Reshaping a nanobody against a bacterial DUF433 protein

The target is a bacterial DUF433 domain-containing protein, or possibly one domain of it: MVTTGSGSELIVRKPRVQGGEPVIRGTRVPVRSIVIATQEYDGDLARVAHAFTIDEAAVRAALAYYERHTADIDRSIWEHEQAALS

The starting binder is a 126-residue nanobody: QVQLVESGGGLVQAGDSLRLSCAASGRTSSDYLMGWFRQALGKEREFVAVISWNTDSTYYTDSVKGRFTISRDNAKNTVYLQMNSLKPEDTAVYYCARSRSIIVQRFLRGEGKNYWGQGTQVTVSS

Backbone model:
């Protein structure tokens, strides 16, 4: 497992957690779920944190990860939505 | 705010092709999904095609697969629908749509934060 930067230690990839997609450390909560919820709550990060029972700092770390990996996370969201459609 | 303007509709014969364009004015940096819906006379508006702004991912309703192609030109802030092998059943008002939601299923149902153009008529005669 490789970590980069202090904020990025909160976001990890584990082969057997959520198929290896980036998750909040110590949880099974994927970054893609945080991105979706942030849109659902119109940017209210406290509500997002509450919904997943995580710290707001973890929400912010997930969103910072998303800014650096936007296409990868968008593709992951698409793939999960596509599986549900077909 | 953002306005979506469709163009390229018209009257054509079965088997013909048309290319629809949808240009957006104003700020669009928060749009994640862009696509096309259509509404035939007396029917509900239905999904046709969608493309992701940040990836090459596309999805089409079954009746247009292999015939229609959605594409985008981000520099022109424009989305296209190339419609080949047109059939009378494709006759409808075609609406451009964009969404700030990244959730494809909401986009397909016309839900969420979709916003719409005024529509362009496509009529396909036999």
């Amino acid at each position: 497992m490789v970590t980069t930067g202090s904020g990025s230690e909160l976001i990890v990839r584990k082969p057997r957690v959520q198929g290896g997609e980036p998750v909040i450390r110590g949880t099974r909560v994927p970054v893609r779920s945080i991105v979706i919820a942030t849109q659902e709550y119109d940017g209210d990060l406290a509500r997002v944190a509450h919904a997943f029972t995580i710290d707001e700092a973890a929400v912010r770390a997930a969103l910072a990860y998303y800014e650096r990996h936007t296409a990868d996370i968008d593709r992951s969201i698409w793939e999960h939505e596509q599986a549900a459609l077909s | 705010q953002v306005q979506l303007v469709e163009s390229g509709g018209g009257l054509v014969q079965a088997g013909d092709s048309l290319r629809l364009s949808c240009a957006a004015s104003g700020r669009t940096s928060s749009d994640y999904l862009m696509g096309w819906f259509r509404q035939a006379l007396g029917k509900e508006r239905e999904f046709v095609a969608v493309i992701s702004w940040n990836t090459d991912s596309t999805y089409y309703t079954d009746s247009v697969k292999g015939r229609f192609t959605i594409s985008r030109d981000n520099a022109k802030n424009t989305v296209y629908l190339q419609m080949n092998s047109l059939k009378p059943e494709d006759t409808a008002v075609y609406y451009c749509a964009r969404s700030r939601s990244i959730i494809v299923q909401r986009f397909l149902r016309g839900e969420g934060k979709n916003y719409w153009g005024q529509g362009t008529q496509v009529t396909v005669s036999s």

The site is mostly helical. One part includes target Ile36, Gln39 and Glu40, with Asp42 in a loop; another runs from target Tyr66 to Leu85 and includes Asp74, Trp78 and Glu81. Numbering is sequential along each chain, not by an antibody scheme. Every replacement is in the nanobody, and each mutant is built on and compared with the incumbent, the leading design at that point. All structures and changes in binding here are predictions, and none comes from measurement.

1. We begin with Ile103→Val in CDR3, and predicted affinity is essentially unchanged. Valine, one carbon smaller, still rests against target Ile36, though neighboring binder Val104 loses touch with target Glu81. The starting design remains the incumbent.

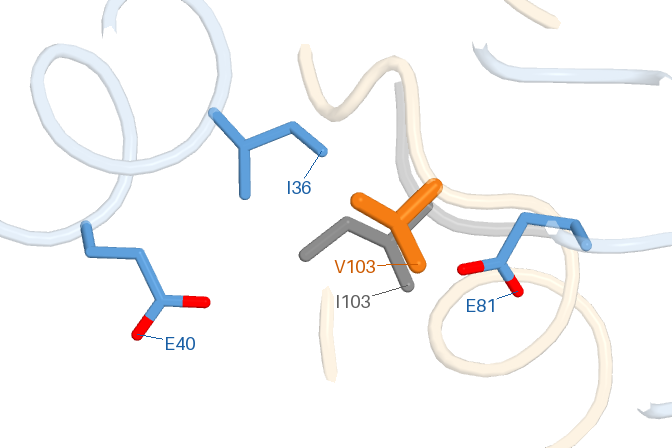
Ile103→Val with target Ile36, Glu40 and Glu81; in close-ups the old side chain is gray, the new one orange and target residues blue. Only one of the repeated predictions is pictured each time, with dashes for its possible hydrogen bonds; the text goes by what most predictions agree on, which may be fewer bonds.

2. With Arg106→Gly in CDR3, predicted affinity decreases. The arginine forms a salt bridge with target Glu40, which glycine cannot replace. The mutant cannot be placed reliably on the target, so blaming the lost charge pair, or a floppier loop, is inference.

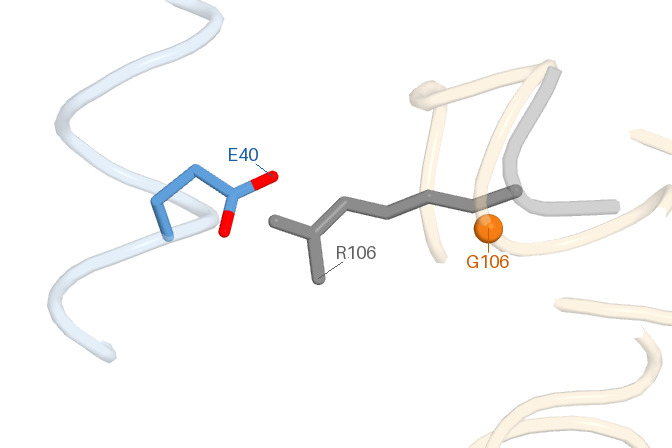
Arg106→Gly with target Glu40.

3. Ser52→Pro, in CDR2, gives a poorer predicted binder. The serine lies against target Trp78, while the mutant's position is uncertain. Proline restricts the backbone and removes its hydrogen-bond donor, which may distort the loop.

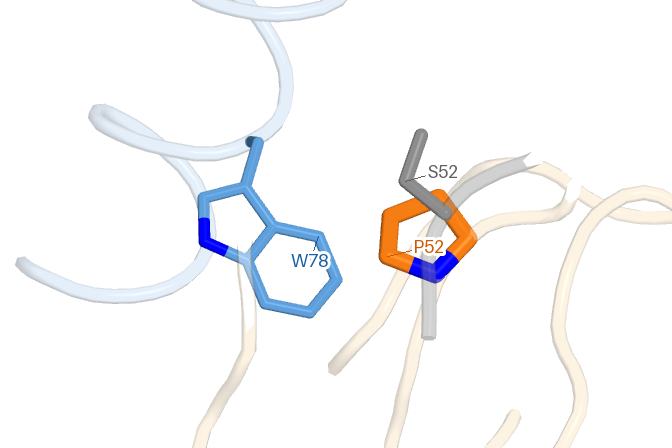
Ser52→Pro with target Trp78.

4. Ile102→Val in CDR3 leaves the modelled interaction about as strong. Valine keeps the backbone hydrogen bond to target Gln39 and the packing against Gln39 and Ile77, but no longer reaches Asp74. Binder Ile103 picks up target Glu40. The incumbent stays.

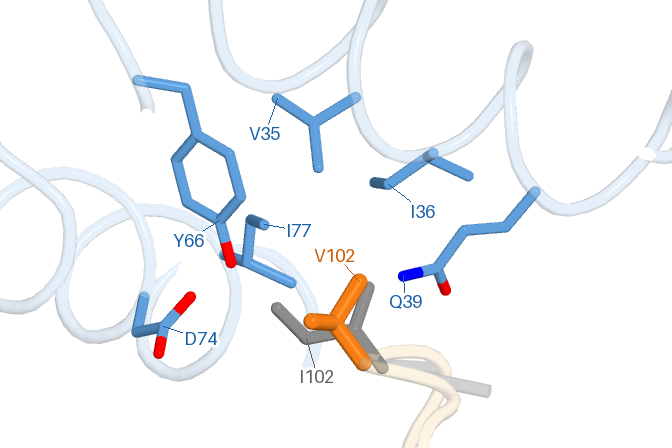
Ile102→Val with target Val35, Ile36, Gln39, Tyr66, Asp74 and Ile77.

5. Next is Tyr59→Asp in CDR2, and the modelled interaction gets weaker. The tyrosine spans target Trp78, Gln82 and Leu85. No dependable arrangement emerges for the mutant, but a short carboxylate seems ill suited to covering this largely nonpolar patch.

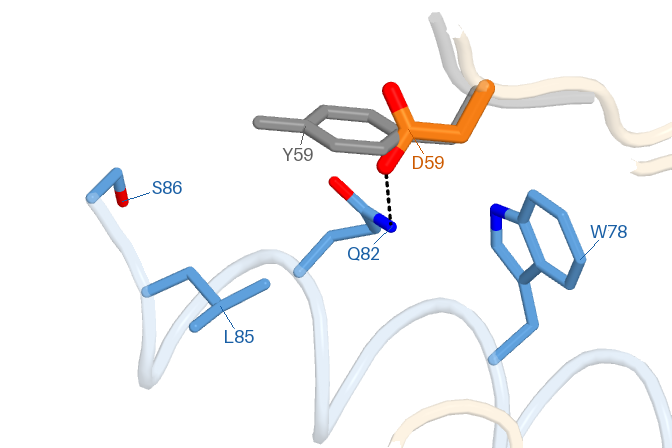
Tyr59→Asp with target Trp78, Gln82, Leu85 and Ser86.

6. Leu33→Phe/Lys113→Arg, in CDR1 and CDR3, makes little difference to predicted affinity. Phenylalanine meets target Trp78 as leucine does. Arginine preserves the salt bridge to target Asp42 but drops the hydrogen bond to the backbone of Gln39. Both keep their chemical character, and neither is carried forward.

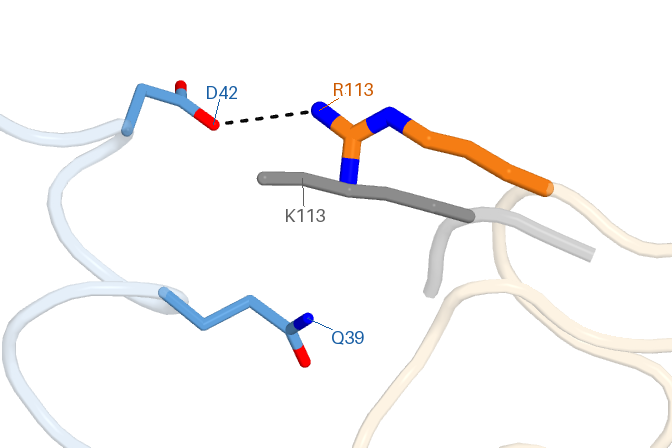
Lys113→Arg with target Gln39 and Asp42.

7. For Thr55→Gly/Ile102→Leu, predicted affinity decreases. In the incumbent, Thr55 of CDR2 touches target Ala71 and Asp74, and Ile102 sits among target Gln39, Asp74 and Ile77. Glycine removes a side chain while leucine reshapes one, but the modelled complex is unreliable, and this mutant cannot separate their effects.

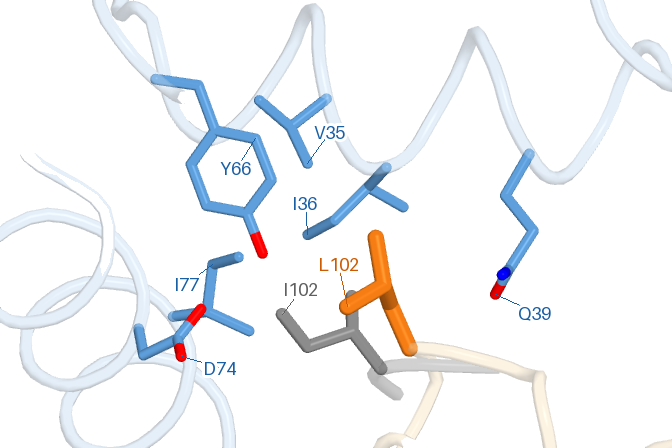
Ile102→Leu with target Val35, Ile36, Gln39, Tyr66, Asp74 and Ile77.

8. Ser57→Asn/Tyr59→Glu, both in CDR2, is about as good a predicted binder as the incumbent, which stays. Both new residues touch target Trp78. Position 59 gives up target Gln82 and Leu85, while binder Asn54 gains target Thr70. So an acid at 59 is not always costly: perhaps glutamate's longer chain covers the tryptophan better than aspartate, or Asn57 compensates.

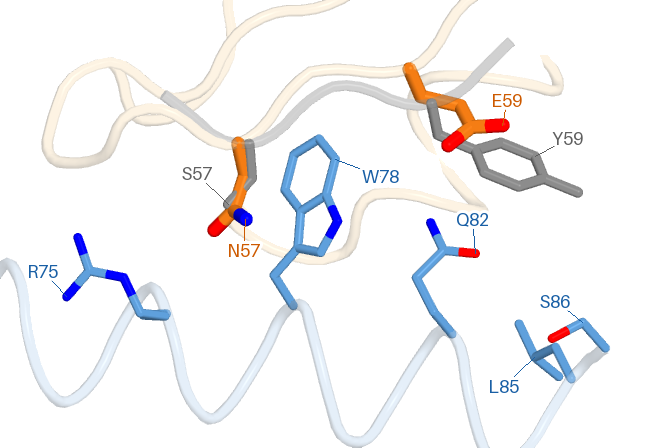
Ser57→Asn/Tyr59→Glu with target Arg75, Trp78, Gln82, Leu85 and Ser86.

9. The modelled interaction gets weaker with Tyr32→Leu/Leu108→Arg. Tyr32 in CDR1 only grazes target Gln39, Tyr66 and Asp74, while Leu108 in CDR3 leans on target Leu85. Losing the ring or charging a hydrophobic contact could each hurt, and the mutant's placement is too doubtful to say more.

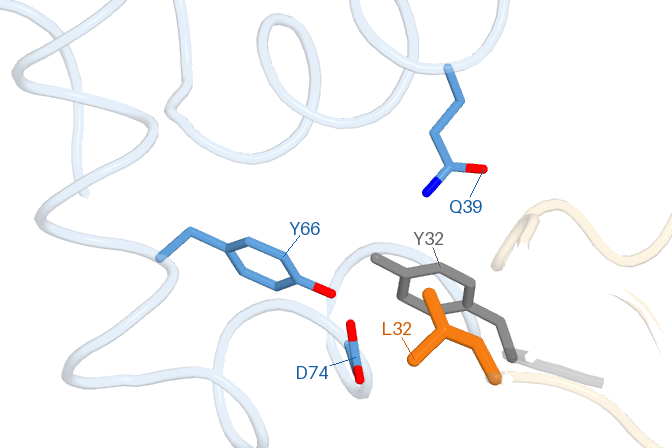
Tyr32→Leu with target Gln39, Tyr66 and Asp74.

10. Ser101→Asp in CDR3 is a poorer predicted binder. The serine just brushes target Gln39 and the mutant yields no trustworthy complex, so contacts explain little. An added negative charge may be unwelcome at such an acidic site.

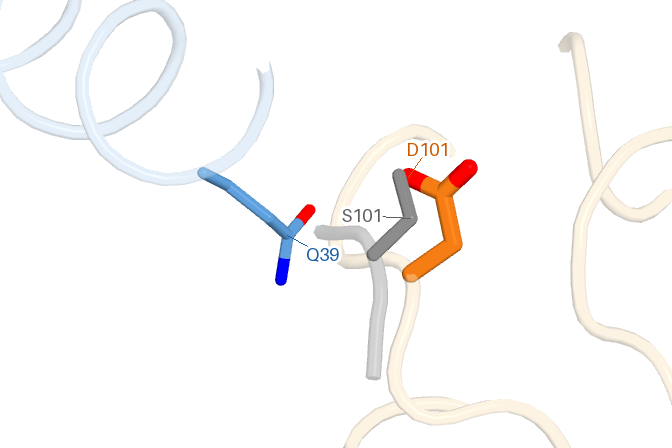
Ser101→Asp with target Gln39.

11. Now Ile103→Leu, and predicted affinity increases. Leucine holds on to target Ile36 and also reaches Glu81, although binder Ile102 slips off target Asp74. Leucine is the same size as isoleucine but branches farther from the backbone, which may help it span both parts of the site, as valine does not. This mutant becomes the incumbent.

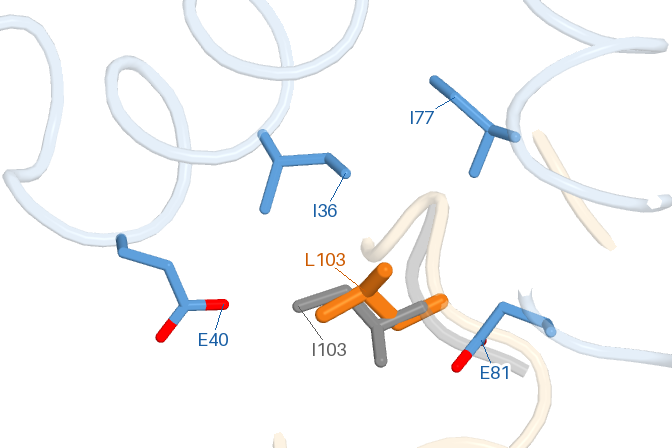
Ile103→Leu with target Ile36, Glu40, Ile77 and Glu81.

12. With Ile102→Leu, the modelled interaction gets stronger. Leucine retains target Gln39, including the backbone hydrogen bond, and Ile77, and it recovers Asp74. Binder Tyr32 settles against target Gln39 as binder Arg100 loses its backbone hydrogen bond there. Leu102 joins the incumbent. The decline in mutant 7 may therefore come from Gly55, although position 103 also differs.

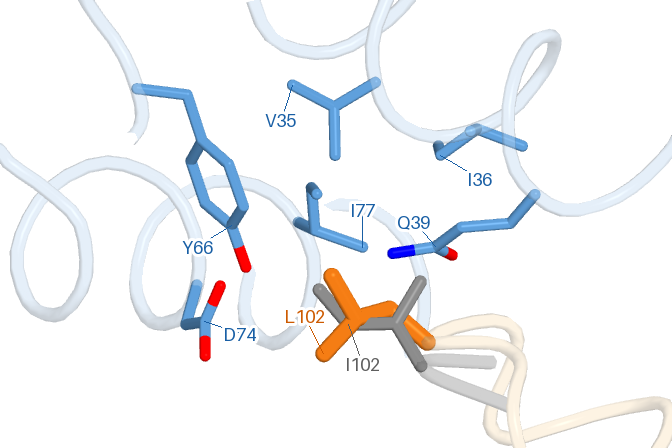
Ile102→Leu with target Val35, Ile36, Gln39, Tyr66, Asp74 and Ile77.

13. Leu108→Gly makes predicted affinity decrease sharply. The side chain that meets target Leu85 is gone, and the mutant finds no convincing position. That is a large cost for a modest contact, so the leucine may also support the shape of CDR3.

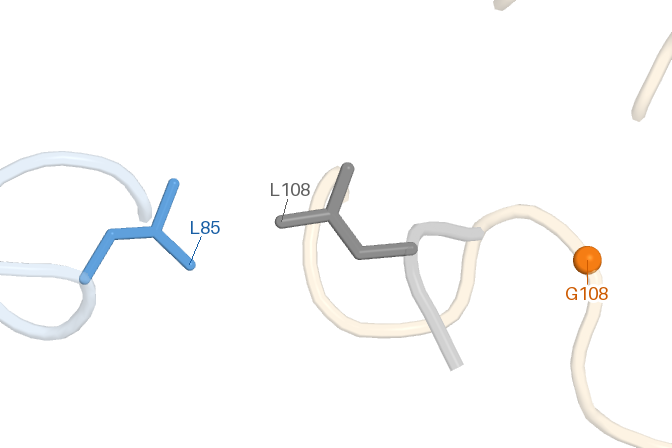
Leu108→Gly, laid onto the earlier design's pose, with target Leu85.

14. Leu102→Arg/Leu108→Tyr is a much poorer predicted binder. Yet arginine adds a salt bridge to target Asp74, hydrogen bonds to Gln39 and Tyr66, and contact with Val35, while tyrosine still meets target Leu85. Elsewhere, binder Lys113 loses its salt bridge to target Asp42. Burying a charge beside target Val35 and Ile77 may cost more than the new bonds repay, or tyrosine may disturb the loop. A busier interface is not necessarily a better one.

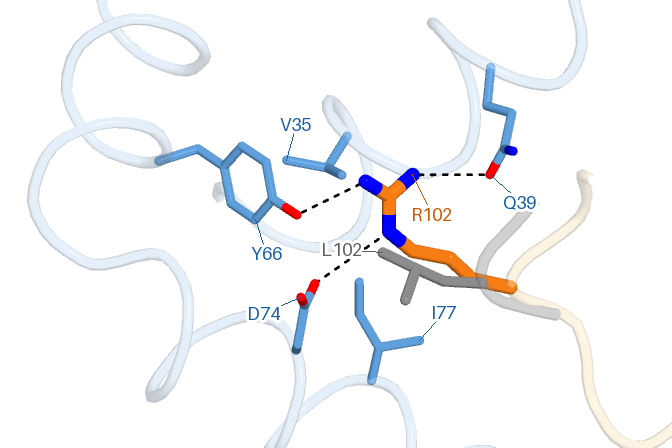
Leu102→Arg with target Val35, Gln39, Tyr66, Asp74 and Ile77.

15. Trp53→Arg/Val104→Phe gives a better predicted binder. Position 53 in CDR2 has no lasting target contact before or after. At 104 in CDR3, valine lies against target Trp78, whereas phenylalanine covers Trp78, Glu81, Gln82 and Leu85, keeping the backbone hydrogen bond to Glu81. That broader coverage is a plausible cause, but Arg53 could contribute through charge or loop shape. Both enter the incumbent.

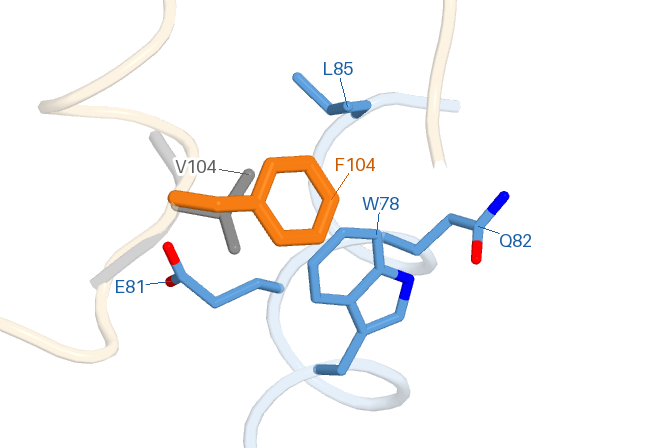
Val104→Phe with target Trp78, Glu81, Gln82 and Leu85.

16. Predicted affinity increases with Ser52→Asn/Gln105→Arg. Asparagine keeps target Trp78 and adds packing and a hydrogen bond to Asp74. Arginine, in CDR3, trades a hydrogen bond to the backbone of target Glu81 for a salt bridge with its side chain, and lies along Ala84 as well as Leu85. Each offers a partner to a target carboxylate, so the credit cannot be divided. Both are kept.

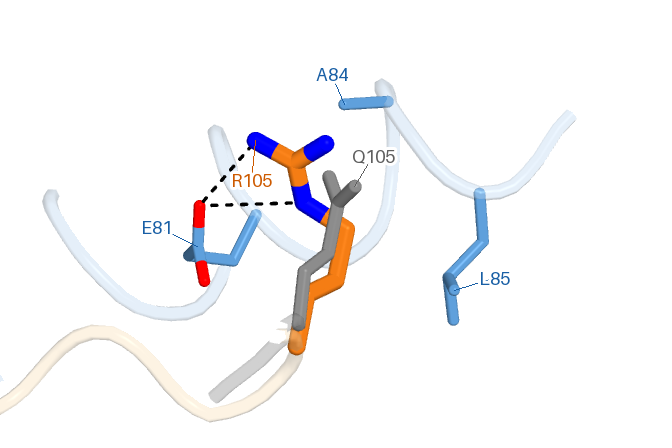
Gln105→Arg with target Glu81, Ala84 and Leu85.

17. With Met34→Pro/Ser57→Leu, the modelled interaction gets weaker. Leucine adds target Arg75 to the existing Trp78 contact, and position 34 in CDR1 stays off the target. However, binder Asn52 loses target Asp74 and binder Tyr32 loses target Tyr66. Methionine 34 usually points into a nanobody's core, so proline may be unsettling the loops from beneath.

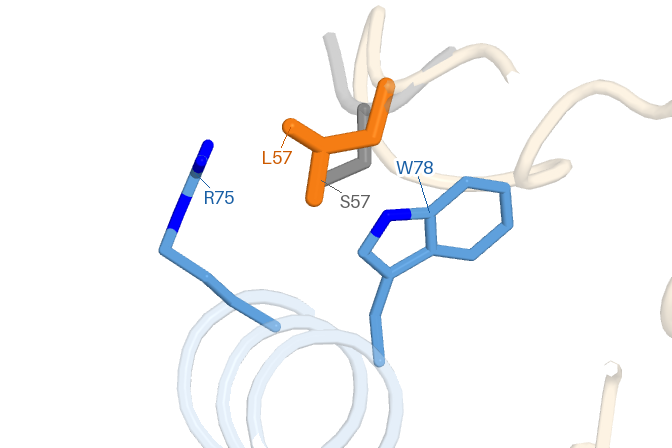
Ser57→Leu with target Arg75 and Trp78.

18. Asp31→His/Ser57→Leu leaves predicted affinity about level, and the incumbent stands. Position 31 in CDR1 makes no persistent target contact either way. Leucine again reaches target Arg75 and Trp78, this time with no losses elsewhere, which points toward proline as the trouble in mutant 17.

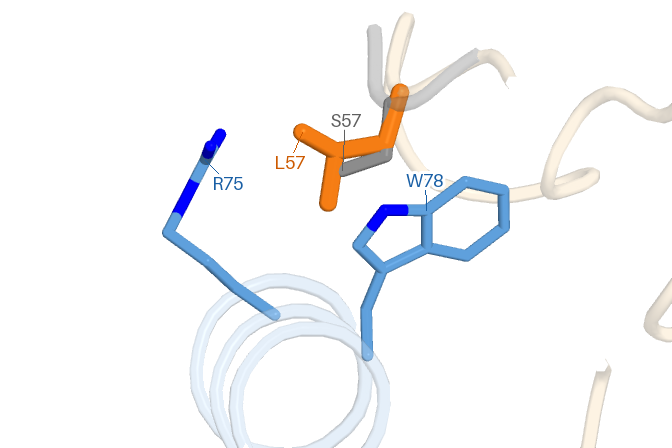
Ser57→Leu with target Arg75 and Trp78.

19. For Asp31→His/Thr55→Ser, predicted affinity decreases greatly. Histidine again stays clear of the target, while serine, lacking threonine's methyl group, lets go of target Ala71. CDR2 rearranges its contacts: binder Asp56 gains a salt bridge to target Arg75 and binder Arg53 a hydrogen bond to target Tyr66, but binder Asn52 loses target Asp74. Since His31 is tolerated in mutant 18, serine is the likelier cause, and threonine may help hold the loop in register.

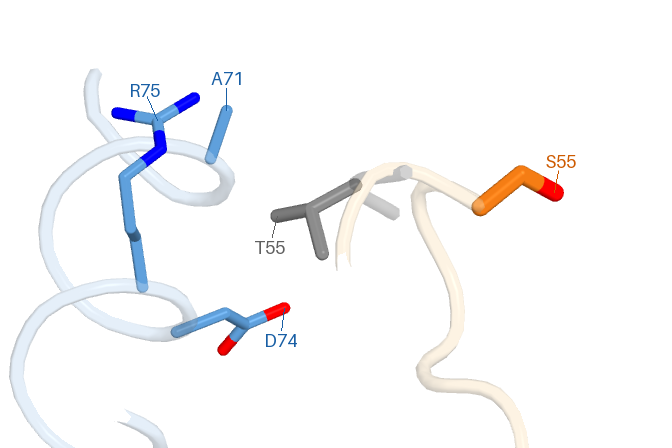
Thr55→Ser with target Ala71, Asp74 and Arg75.

The best design overall is mutant 16, carrying Ser52→Asn/Trp53→Arg/Ile102→Leu/Ile103→Leu/Val104→Phe/Gln105→Arg. It is a far better predicted binder than the start, and its interface is modelled with confidence.

Its sequence is: QVQLVESGGGLVQAGDSLRLSCAASGRTSSDYLMGWFRQALGKEREFVAVINRNTDSTYYTDSVKGRFTISRDNAKNTVYLQMNSLKPEDTAVYYCARSRSLLFRRFLRGEGKNYWGQGTQVTVSS

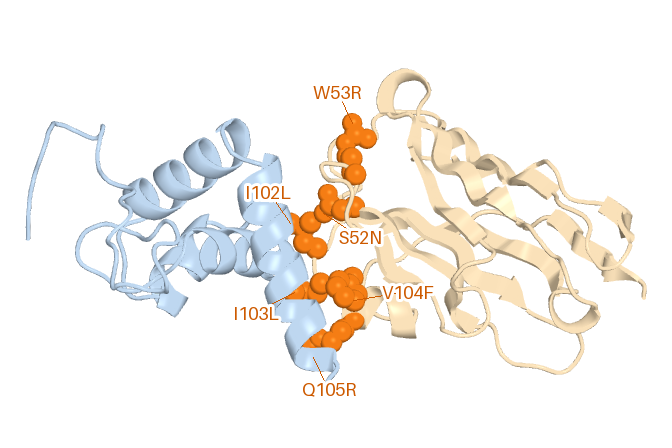
The whole final complex, with the target pale blue, the binder pale orange and side chains that differ from the start as orange spheres.

So what does this target want? The predictions favor a hydrophobic center in CDR3: leucine at binder 102 against target Gln39 and Ile77, and leucine at 103 between target Ile36 and Glu81, each an improvement as a single replacement. Phenylalanine at 104, which arrives with Arg53, extends that cover from target Trp78 to Leu85. Binder Leu33, Ser57 and Tyr59 also surround target Trp78, with some latitude in side chain.

Around this center, the predictions favor partners for the target's acids: binder Arg105 for Glu81, Arg106 for Glu40, a positive residue at 113 for Asp42, and Asn52 and Asn54 for Asp74. They also favor keeping binder Thr55 beside target Ala71, and Leu108, even though it makes no steady target contact in the final model.

They disfavor glycine at binder 106 or 108, proline at 52, and aspartate at 59 or 101. On the less certain evidence of paired replacements, they also argue against proline at 34, a smaller residue at 55, and arginine at 102, however many bonds it appears to make.